# Reading an Interface Residue by Residue: A Three-Helix Minibinder on a STAS/SEC14 Domain

The target is a STAS/SEC14 domain-containing protein from Flavobacteriaceae.

Target sequence: MEKVYSLNFGNLIFYENYVVSIVNEGVEFKKEENDVLLQIARKHFGNIPYGFISYRMYSYSVDPMVYKESSQEENIKAIAIVSSKEVNNLSFEIEKLFFSKELQHFEQLDEAVNWIKNILDSYRPKKAI

Starting minibinder: RRLRRRLRRRLRRRYKKNKKKNKKMLKRIKRELKEDDGGEDEDEILERAAKNHVYVEGKSLADLEKKLDEEE

The predicted pose of the binder on its target:
């Protein structure tokens, strides 16, 4: 069962081991917004490794230093961007420079979810055969 | 009709303006990283560049632009 947080800058949708973020149109996404997001994620996931999906429904601006901050988050193992690659290739190149963990760009949400799950499998012990 | 066309033109201009800002930022970062051989910390270059925001475009705008190109 998903849990949804409605914030003044967007919505967070939490699943078992990943969160989907949808930032509102025209937001300036800065440290203050990222701090709130990380605080909620820490409370929700505890010590469970998780992935973060930025689902780019709307247009907004980002202080890219938030990715350096998120890189310090122990339990974030990967960030996926879901957006049109044609119109967002330059922003993705810039964002990659600031994020030191796994960052990938996808056209579709299901691709991002699958990629996140594959990354997270490497942080779980495999069952013995 | 007429309002929809004006909105499309405004969004297209905003998109092009923001894309130009992203391109300028990326070009500057890559240039400074390539030409700064040990004289300045990479983190300092990135922090200075981060005084400008990165602009991202939502899927609804991207879908509209794609349809306009196809109908041309």
């Amino acid at each position: 069962m998903e849990k949804v947080y409605s914030l003044n800058f967007g919505n967070l949708i939490f699943y078992e081991n990943y969160v989907v973020s949808i930032v509102n149109e025209g937001v300036e996404f800065k440290k203050e917004e990222n701090d709130v997001l990380l605080q909620i994620a820490r409370k929700h996931f505890g010590n469970i490794p998780y992935g973060f999906i930025s689902y780019r429904m709307y247009s907004y601006s980002v202080d890219p230093m938030v990715y350096k901050e998120s890189s310090q988050e122990e339990n974030i193992k990967a960030i996926a961007i879901v957006s049109s690659k044609e119109v967002n290739n330059l922003s993705f190149e810039i964002e990659k420079l600031f994020f030191s963990k796994e960052l990938q760009h996808f056209e579709q949400l299901d691709e991002a979810v699958n990629w996140i799950k594959n990354i997270l499998d490497s942080y779980r012990p495999k069952k013995a055969i | 009709r007429r309002l929809r066309r004006r909105l499309r033109r405004r969004l297209r201009r905003r998109y092009k303006k923001n894309k130009k800002k992203n391109k300028k930022m990326l070009k500057r970062i890559k240039r400074e990283l390539k030409e700064d051989d040990g004289g300045e910390d990479e983190d300092e270059i990135l922090e200075r560049a981060a005084k400008n925001h990165v602009y991202v475009e939502g899927k609804s705008l991207a879908d509209l632009e794609k349809k306009l190109d196809e109908e041309e």

Every structure here is modelled, and every effect on binding is judged in silico from a model's scoring of the interface; nothing has been measured.

## Strand 1 and the helix 1 face near L90

The first mutant combines K23V + V56Y + A62Q, and it is predicted to be severely damaging relative to the parent sequence, here the starting design. In the parent, binder K23 on helix 1 rests against target L90, and A62 on helix 3 lightly meets target S84. Binder V56 sits in strand 1, touching target R56 and Y60 and sharing a backbone-to-backbone hydrogen bond with Y60. The model no longer settles on a binding arrangement for the mutant, so there are no new contacts to read. Tyrosine's extra bulk at position 56 may be part of the trouble, but the three mutations are not separated. The parent sequence is unchanged.

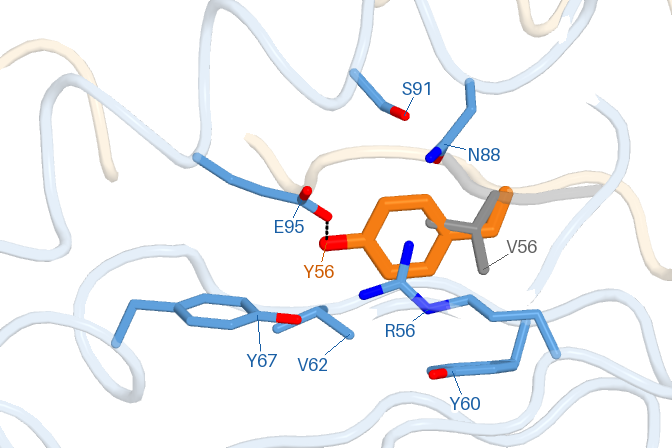
V56Y in close-up, with the old side chain gray, the new one orange, and target residues including R56 and Y60 blue. Each close-up shows one of several predicted models, with close polar atoms joined by dashes; a bond that most other predictions lack is treated as absent in the text.

K19I + L26V + L46M + V56D comes next, and this mutant greatly underperforms the parent in silico. Binder K19 lies against target L90, while L26, also on helix 1, covers target E93 and I94. On helix 2, L46 contacts target K68, L97 and F98. Again no reliable binding arrangement emerges. V56D puts a negative charge where a nonpolar side chain had been, a plausible cause, yet the other three mutations could contribute. None is kept.

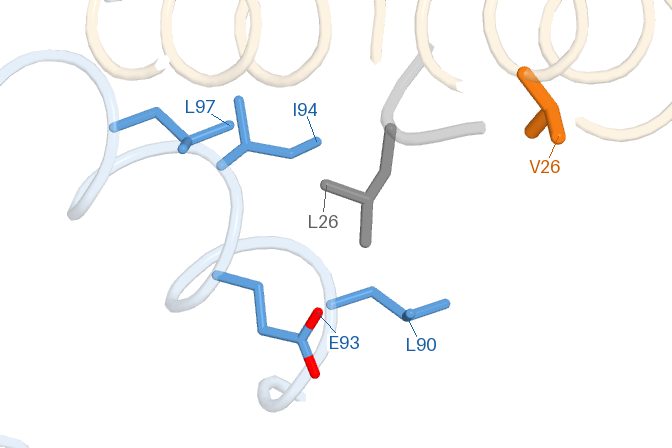
L26V laid onto the earlier design's pose, beside target residues L90, E93, I94 and L97.

## Helix 3 and helix 2

In the next mutant, K59I is the only mutation, and it is predicted to be tolerated, with essentially no change. Binder K59 opens helix 3. It lies against target Y55, its backbone hydrogen-bonds with the backbones of R56 and M57, and its side chain hydrogen-bonds to the backbone of E107. Isoleucine gives up that last bond but keeps the other backbone bonds, and it reaches R56, V82 and S83 as well as Y55. The new nonpolar contact probably offsets the lost polar one. With no gain to carry forward, the parent keeps K59.

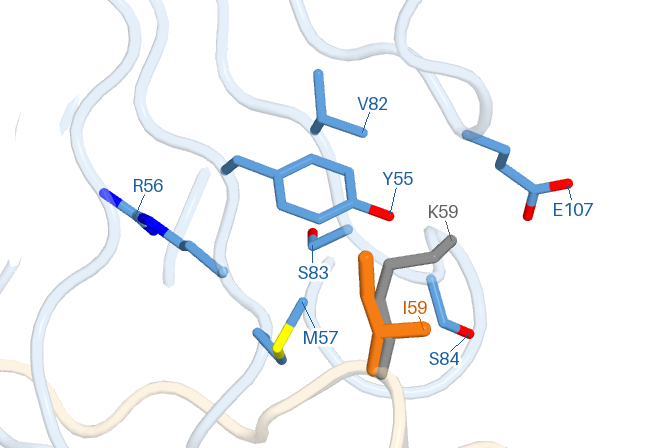
K59I at the start of helix 3, with target residues Y55, R56, M57, V82, S83, S84 and E107.

D43L + E47Y + A50L changes three positions along helix 2, and the combination is computed to be highly unfavorable. Binder D43 forms a salt bridge with target K68, E47 touches target M65, and the small A50 fits against P64, M65 and F98. With all three replaced, the model finds no dependable pose. Leucine at 50 and tyrosine at 47 both add bulk to a surface already in contact, which may crowd it, though the mutations cannot be judged one by one. The parent stands.

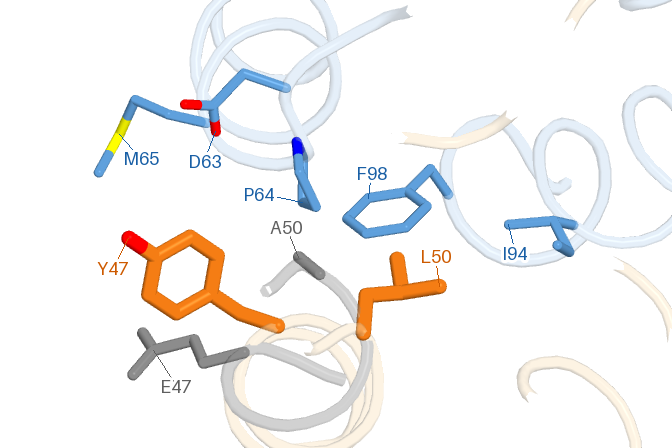
A50L and E47Y on helix 2, with target residues D63, P64, M65, I94 and F98.

L61S, a single mutation on helix 3, is predicted to be tolerated, leaving the outcome about level with the parent. Binder L61 only grazes target S59, and the serine does the same. Leucine is large and nonpolar, but here it has little contact to lose, which probably explains the flat result. The parent retains L61.

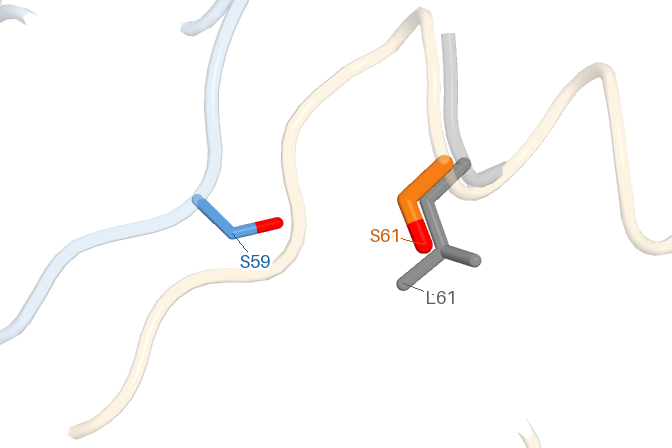
L61S on helix 3, beside target residue S59.

## The nonpolar surface from L90 to F98

The mutant L26A + L46I + E47D + Y55F underperforms the parent in silico, by a clear margin. This time the pose survives and can be compared. A26 still meets target E93 and I94, and I46 holds K68 and F98 while exchanging L97 for M65. D47 has only a slight hold on M65, and F55, in strand 1, loses the firm contact that Y55 had with target S61. Elsewhere, binder R14 loses its salt bridge with target E25, and A50 loses M65 and F98. Smaller side chains at 26 and 47 may loosen the fit, but the blame cannot be divided. Nothing is carried forward.

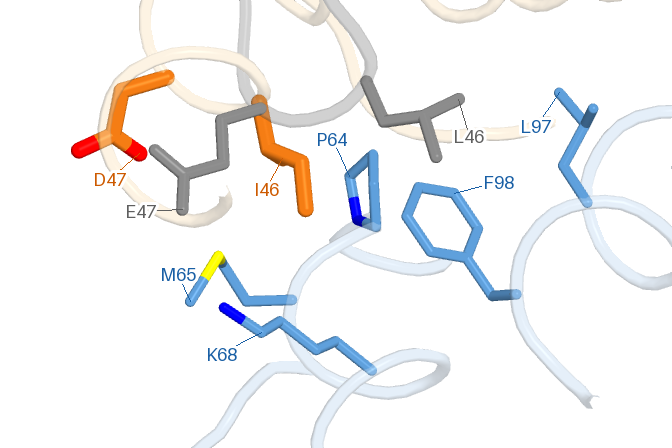
L46I and E47D on helix 2, with target residues P64, M65, K68, L97 and F98.

L26A + K59M + S60L is also computed to be clearly unfavorable. M59 spreads across target Y55, R56, V82, S83 and S84, and L60 replaces serine's faint touch on M57 with firm contact to M57 and Y58 plus a backbone-to-backbone hydrogen bond. Against these gains, A26 only skims E93 and I94, binder Y15 leaves target V87, and binder E57 loses its hydrogen bonds to S59 and N88. The short alanine side chain may cost useful nonpolar contact on helix 1, though this mutant does not isolate it. Extra contacts alone evidently do not guarantee a better prediction. The parent is kept as it was.

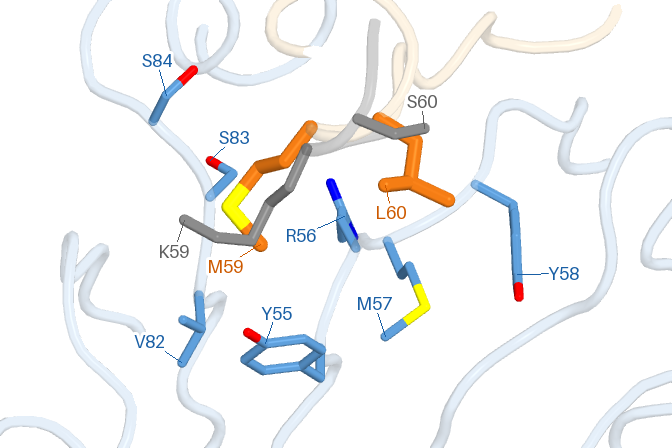
K59M and S60L on helix 3, with target residues Y55, R56, M57, Y58, V82, S83 and S84.

N22E + E47V + V56D is predicted to be severely damaging. Binder N22, on helix 1, lightly meets target L90, S91 and I94; E47 touches M65, and V56 pairs with Y60. The modelled pose is lost. As in the earlier mutant with V56D, an acid replaces a nonpolar side chain in strand 1, and that shared feature is suggestive. It is not proof, because V56D has company both times. The parent does not change.

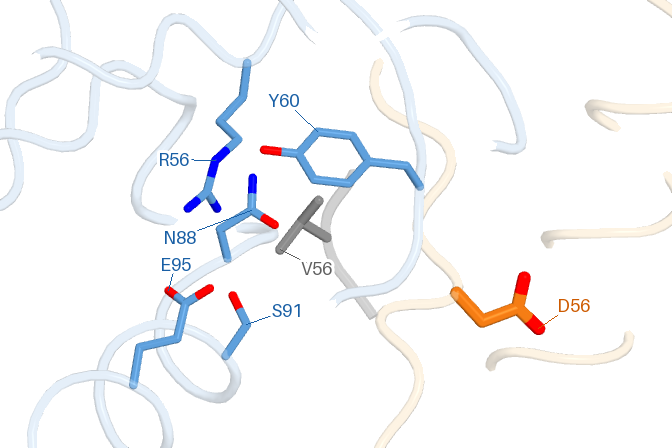
V56D laid onto the earlier design's pose, with target residues R56, Y60, N88, S91 and E95.

With R14D + L26R + L46Y, the mutant falls far behind the parent in silico. Binder R14, on helix 1, forms a salt bridge with target E25 and a hydrogen bond to S59, while L26 and L46 supply nonpolar contact along the helix that runs through I94 and F98. No trustworthy arrangement remains. R14D would set an acid near the acidic E25, so repulsion is a reasonable suspect, but the changes at 26 and 46 may matter just as much. All three mutations are dropped.

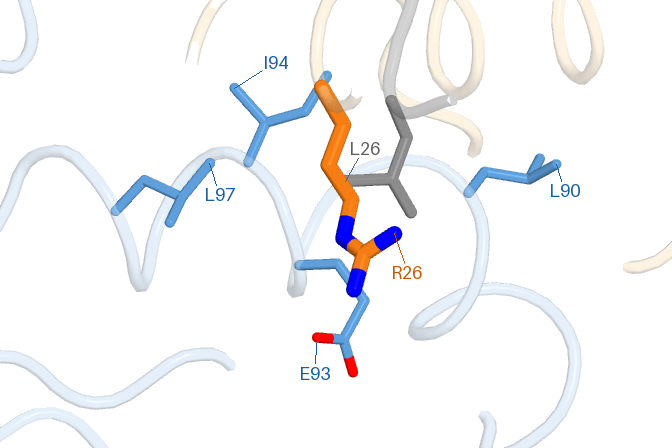
L26R on helix 1, with target residues L90, E93, I94 and L97.

## Helix 2 beside M65 and K68

E47Q, tested alone, is predicted to be tolerated, with no meaningful shift from the parent. Glutamine removes the negative charge but is nearly the same size as glutamate, and it keeps the contact with target M65. Since methionine is uncharged, the lost charge probably matters little here. Binder K59 also picks up target S83, without visible benefit. E47 remains in the parent.

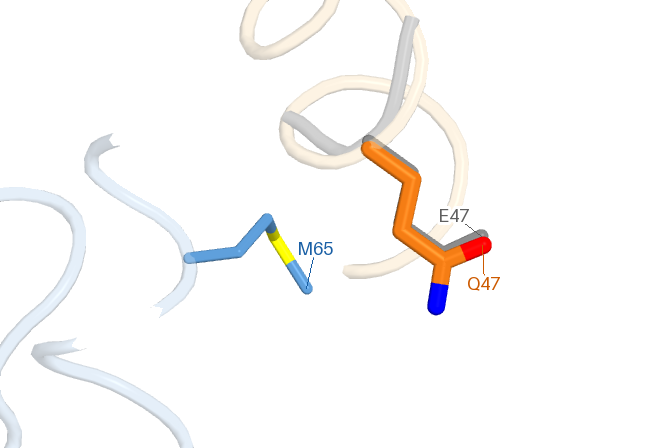
E47Q on helix 2, beside target residue M65.

D43E, another single mutation, performs about as well as the parent in silico. Both side chains are acidic, and the salt bridge with target K68 survives. The longer glutamate also lies against K68, and binder K59 again gains S83. Keeping the charge is the likely reason the change is so quiet. D43 stays in the parent.

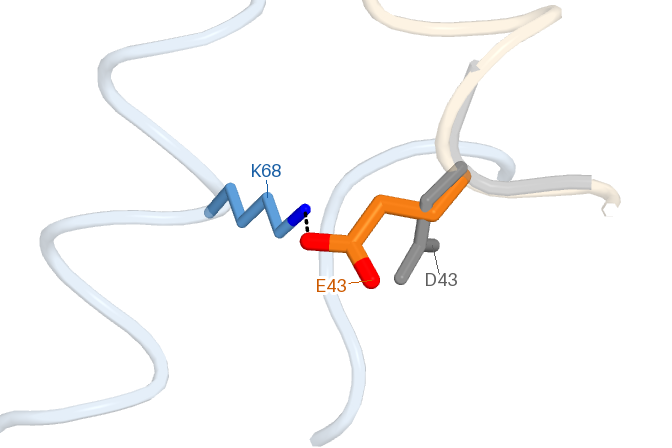
D43E on helix 2, beside target residue K68.

The mutant I29V + E47L + V54I is predicted to be tolerated as a set, scarcely different from the parent. V29, on helix 1, still covers target L97 and F98, and L47 still meets M65. In strand 1, I54 keeps its backbone-to-backbone hydrogen bond with target V62 and its contacts with P64, S91 and I94, though it leaves E95. Binder A50 loses P64. The changes at 29 and 54 swap one nonpolar side chain for another, which probably helps preserve the interface. The parent is not updated.

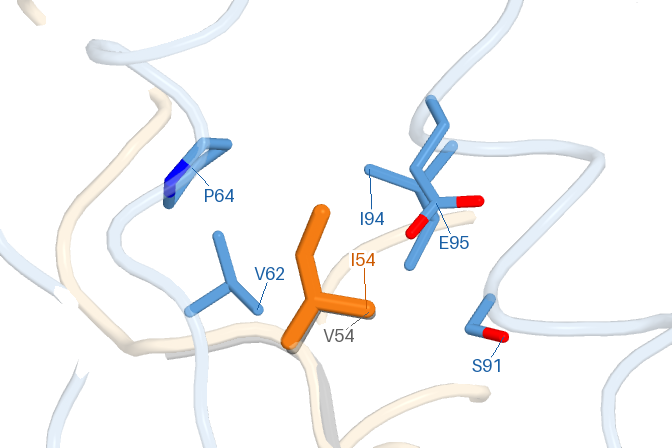
V54I in strand 1, with target residues V62, P64, S91, I94 and E95.

## The loop before strand 1, and helix 3

H53P, a single mutation in the loop leading into strand 1, outperforms the parent in silico. Binder H53 touches target E28, K30, S61, V62 and D63 and hydrogen-bonds to S61. Proline keeps only the contact with S61. The contacts therefore do not explain the gain; if anything, they point the other way. Because the mutation stands alone, the predicted benefit does belong to it. H53P is carried forward, and the parent sequence now has P53.

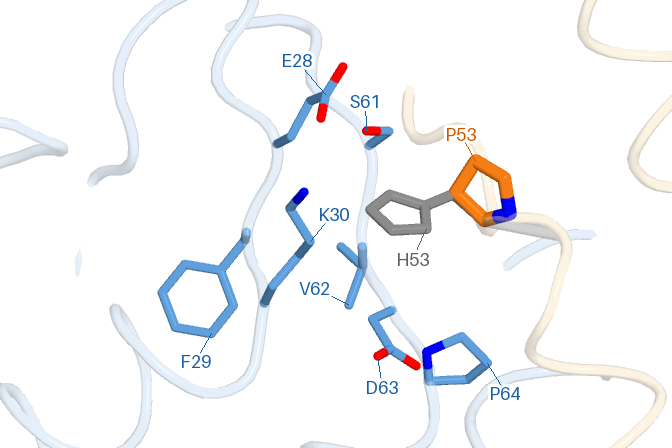
H53P in the loop before strand 1, with target residues including E28, K30, S61, V62 and D63.

K59I + L61S + A62V + D63K, built on that parent, is computed to be favorable. I59 contacts target Y55, R56 and S83 and keeps its backbone bonds with R56 and M57. S61 now hydrogen-bonds to S59, and V62 turns alanine's light touch on V87 into firm contact. Position 63 meets no target residue before or after. There are losses too: binder E57 no longer hydrogen-bonds to S59, nor G58 to Y58. Larger nonpolar side chains at 59 and 62 may help, but K59I and L61S were each neutral alone in the earlier parent, and the others are not isolated. All four mutations join the parent.

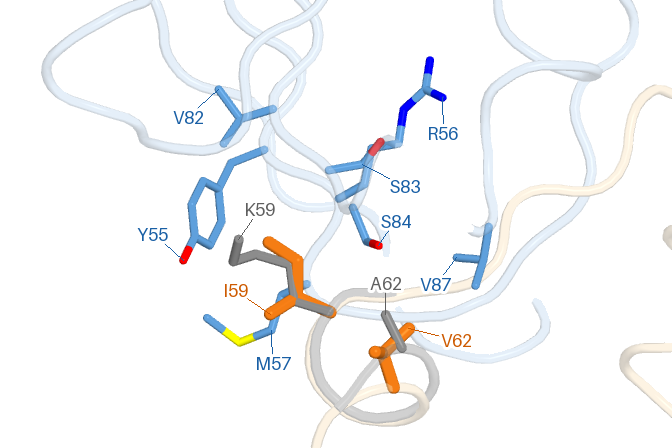
K59I and A62V on helix 3, with target residues Y55, R56, M57, V82, S83, S84 and V87.

## Positions facing away from the target

R28E is predicted to be tolerated, with no real change. Binder position 28 lies on helix 1 but makes no lasting contact with the target, whether arginine or glutamate is there. Even a reversed charge seems to matter little at this spot, presumably because no target residue is close. The parent keeps R28.

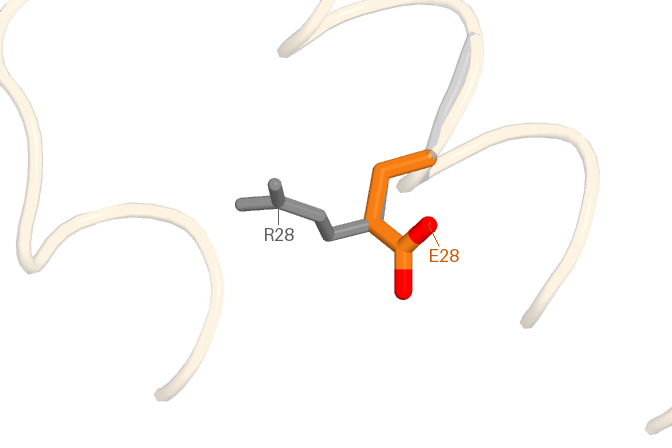
R28E on helix 1, where no target residue is close enough to be drawn.

E40L, in the loop between helices 1 and 2, is likewise computed to be neutral. Neither glutamate nor leucine makes steady contact with the target, so a swap from charged to nonpolar has nothing obvious to disturb at the interface. E40 remains in the parent.

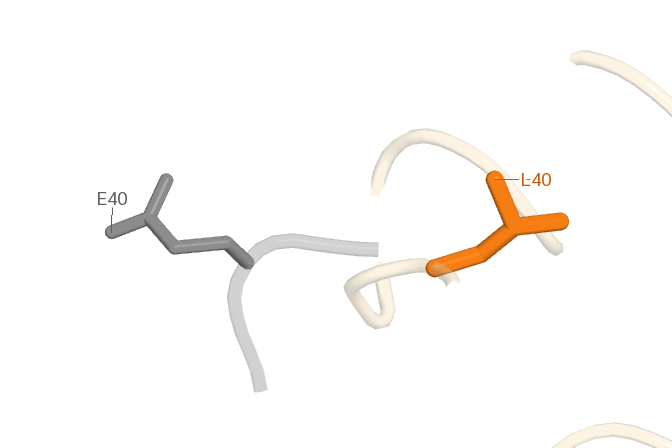
E40L, with the old binder laid onto the new pose and no target residue close enough to be drawn.

## From K68 to the M57 edge

L26F + D43F + G58I + I59V is predicted to be damaging, clearly though not drastically. F26 adds target L90 and L97 to its contacts with E93 and I94, while F43 touches K68 but cannot form the salt bridge. I58 reaches R56, M57, Y58, K85 and E86, whereas V59 trades its backbone bonds with R56 and M57 for one with K85. Binder K30 also loses its salt bridge with E93, and A50 loses M65 and F98. Isoleucine's bulk in place of glycine may push this end of the binder out of register, but four mutations share the result. None is retained.

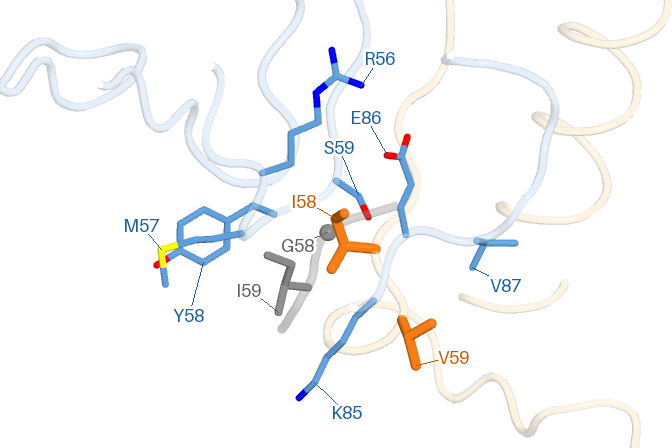
G58I and I59V, with target residues R56, M57, Y58, S59, K85, E86 and V87.

D43H alone is predicted to be tolerated, about equal to the parent. Histidine lacks aspartate's negative charge; the salt bridge with target K68 disappears, and only faint contact with M65 and K68 is left. That single salt bridge apparently contributes little to the prediction. The parent holds on to D43.

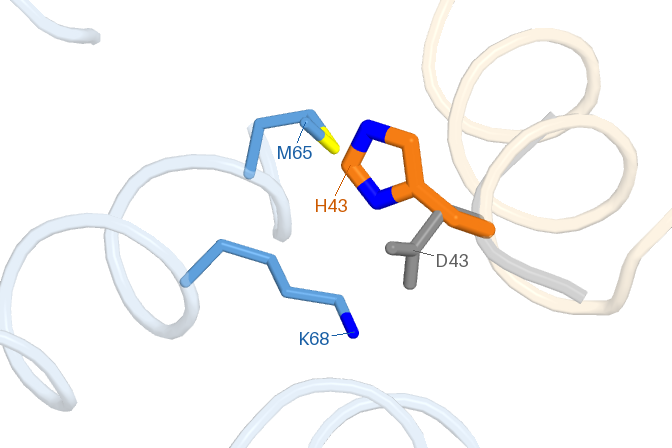
D43H on helix 2, with target residues M65 and K68.

The mutant R1S + K19H + S60E outperforms the parent in silico. Position 1 touches no target residue before or after, and H19 stays against target L90 as lysine did. S60's side chain had hydrogen-bonded to the backbone of M57. E60 gives that up but keeps the backbone-to-backbone bond with M57 and lies against M57 and Y58. The longer side chain's added contact may help, though K19H or R1S could also contribute. All three mutations enter the parent.

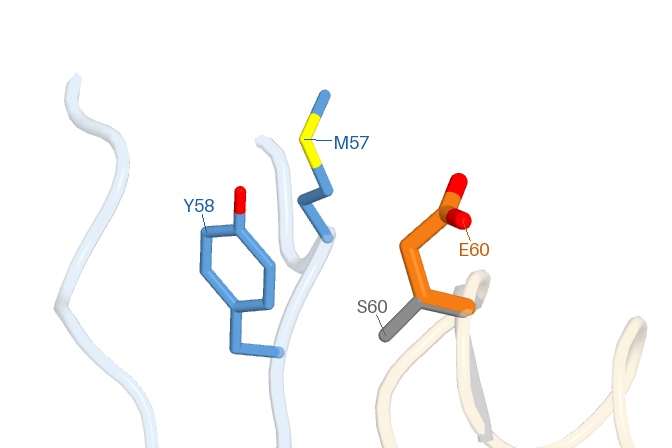
S60E on helix 3, with target residues M57 and Y58.

## The complete interface

This last parent is the best design overall. It carries R1S + K19H + H53P + K59I + S60E + L61S + A62V + D63K, and its predicted improvement over the starting design is large.

Final design: SRLRRRLRRRLRRRYKKNHKKNKKMLKRIKRELKEDDGGEDEDEILERAAKNPVYVEGIESVKLEKKLDEEE

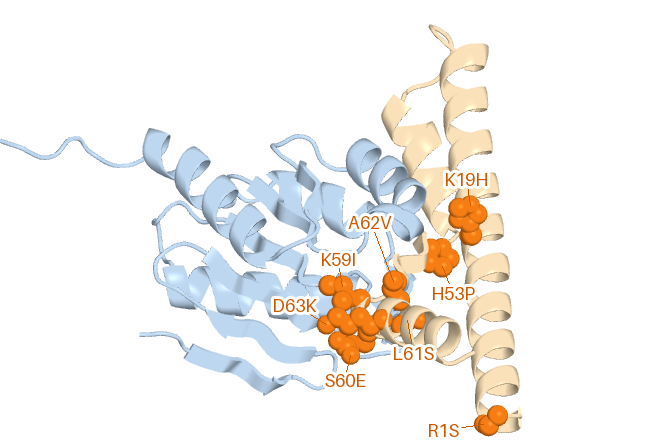
The whole final complex, target pale blue and binder pale orange, with the side chains that differ from the start shown as orange spheres.

## What this target wants from a binder

The predictions favor a nonpolar face on helices 1 and 2 against the target's L90 to F98 stretch. L26 and L46 are best left as leucine: every replacement tried there sits in an unfavorable mutant, though never alone. I29 can apparently become valine. A50 is best kept small, with the same caution.

In strand 1, V54 and V56 pair with target V62 and Y60. Isoleucine is tolerated at 54, while tyrosine and aspartate at 56 appear only in strongly unfavorable combinations. Just before the strand, proline at 53 has the clearest support, as a single favorable mutation.

Near target R56 to S59, the predictions favor leaving G58 alone, with isoleucine at 59 and glutamate at 60; valine at 62 suits V87. The evidence for 60 and 62 comes from combinations.

Charge needs a case-by-case reading. R14 suits acidic E25, and reversing it looks risky. The charges at D43 and E47 seem dispensable, but bulky or nonpolar replacements there have mixed or poor results. Positions 28 and 40, away from the target, look free to vary.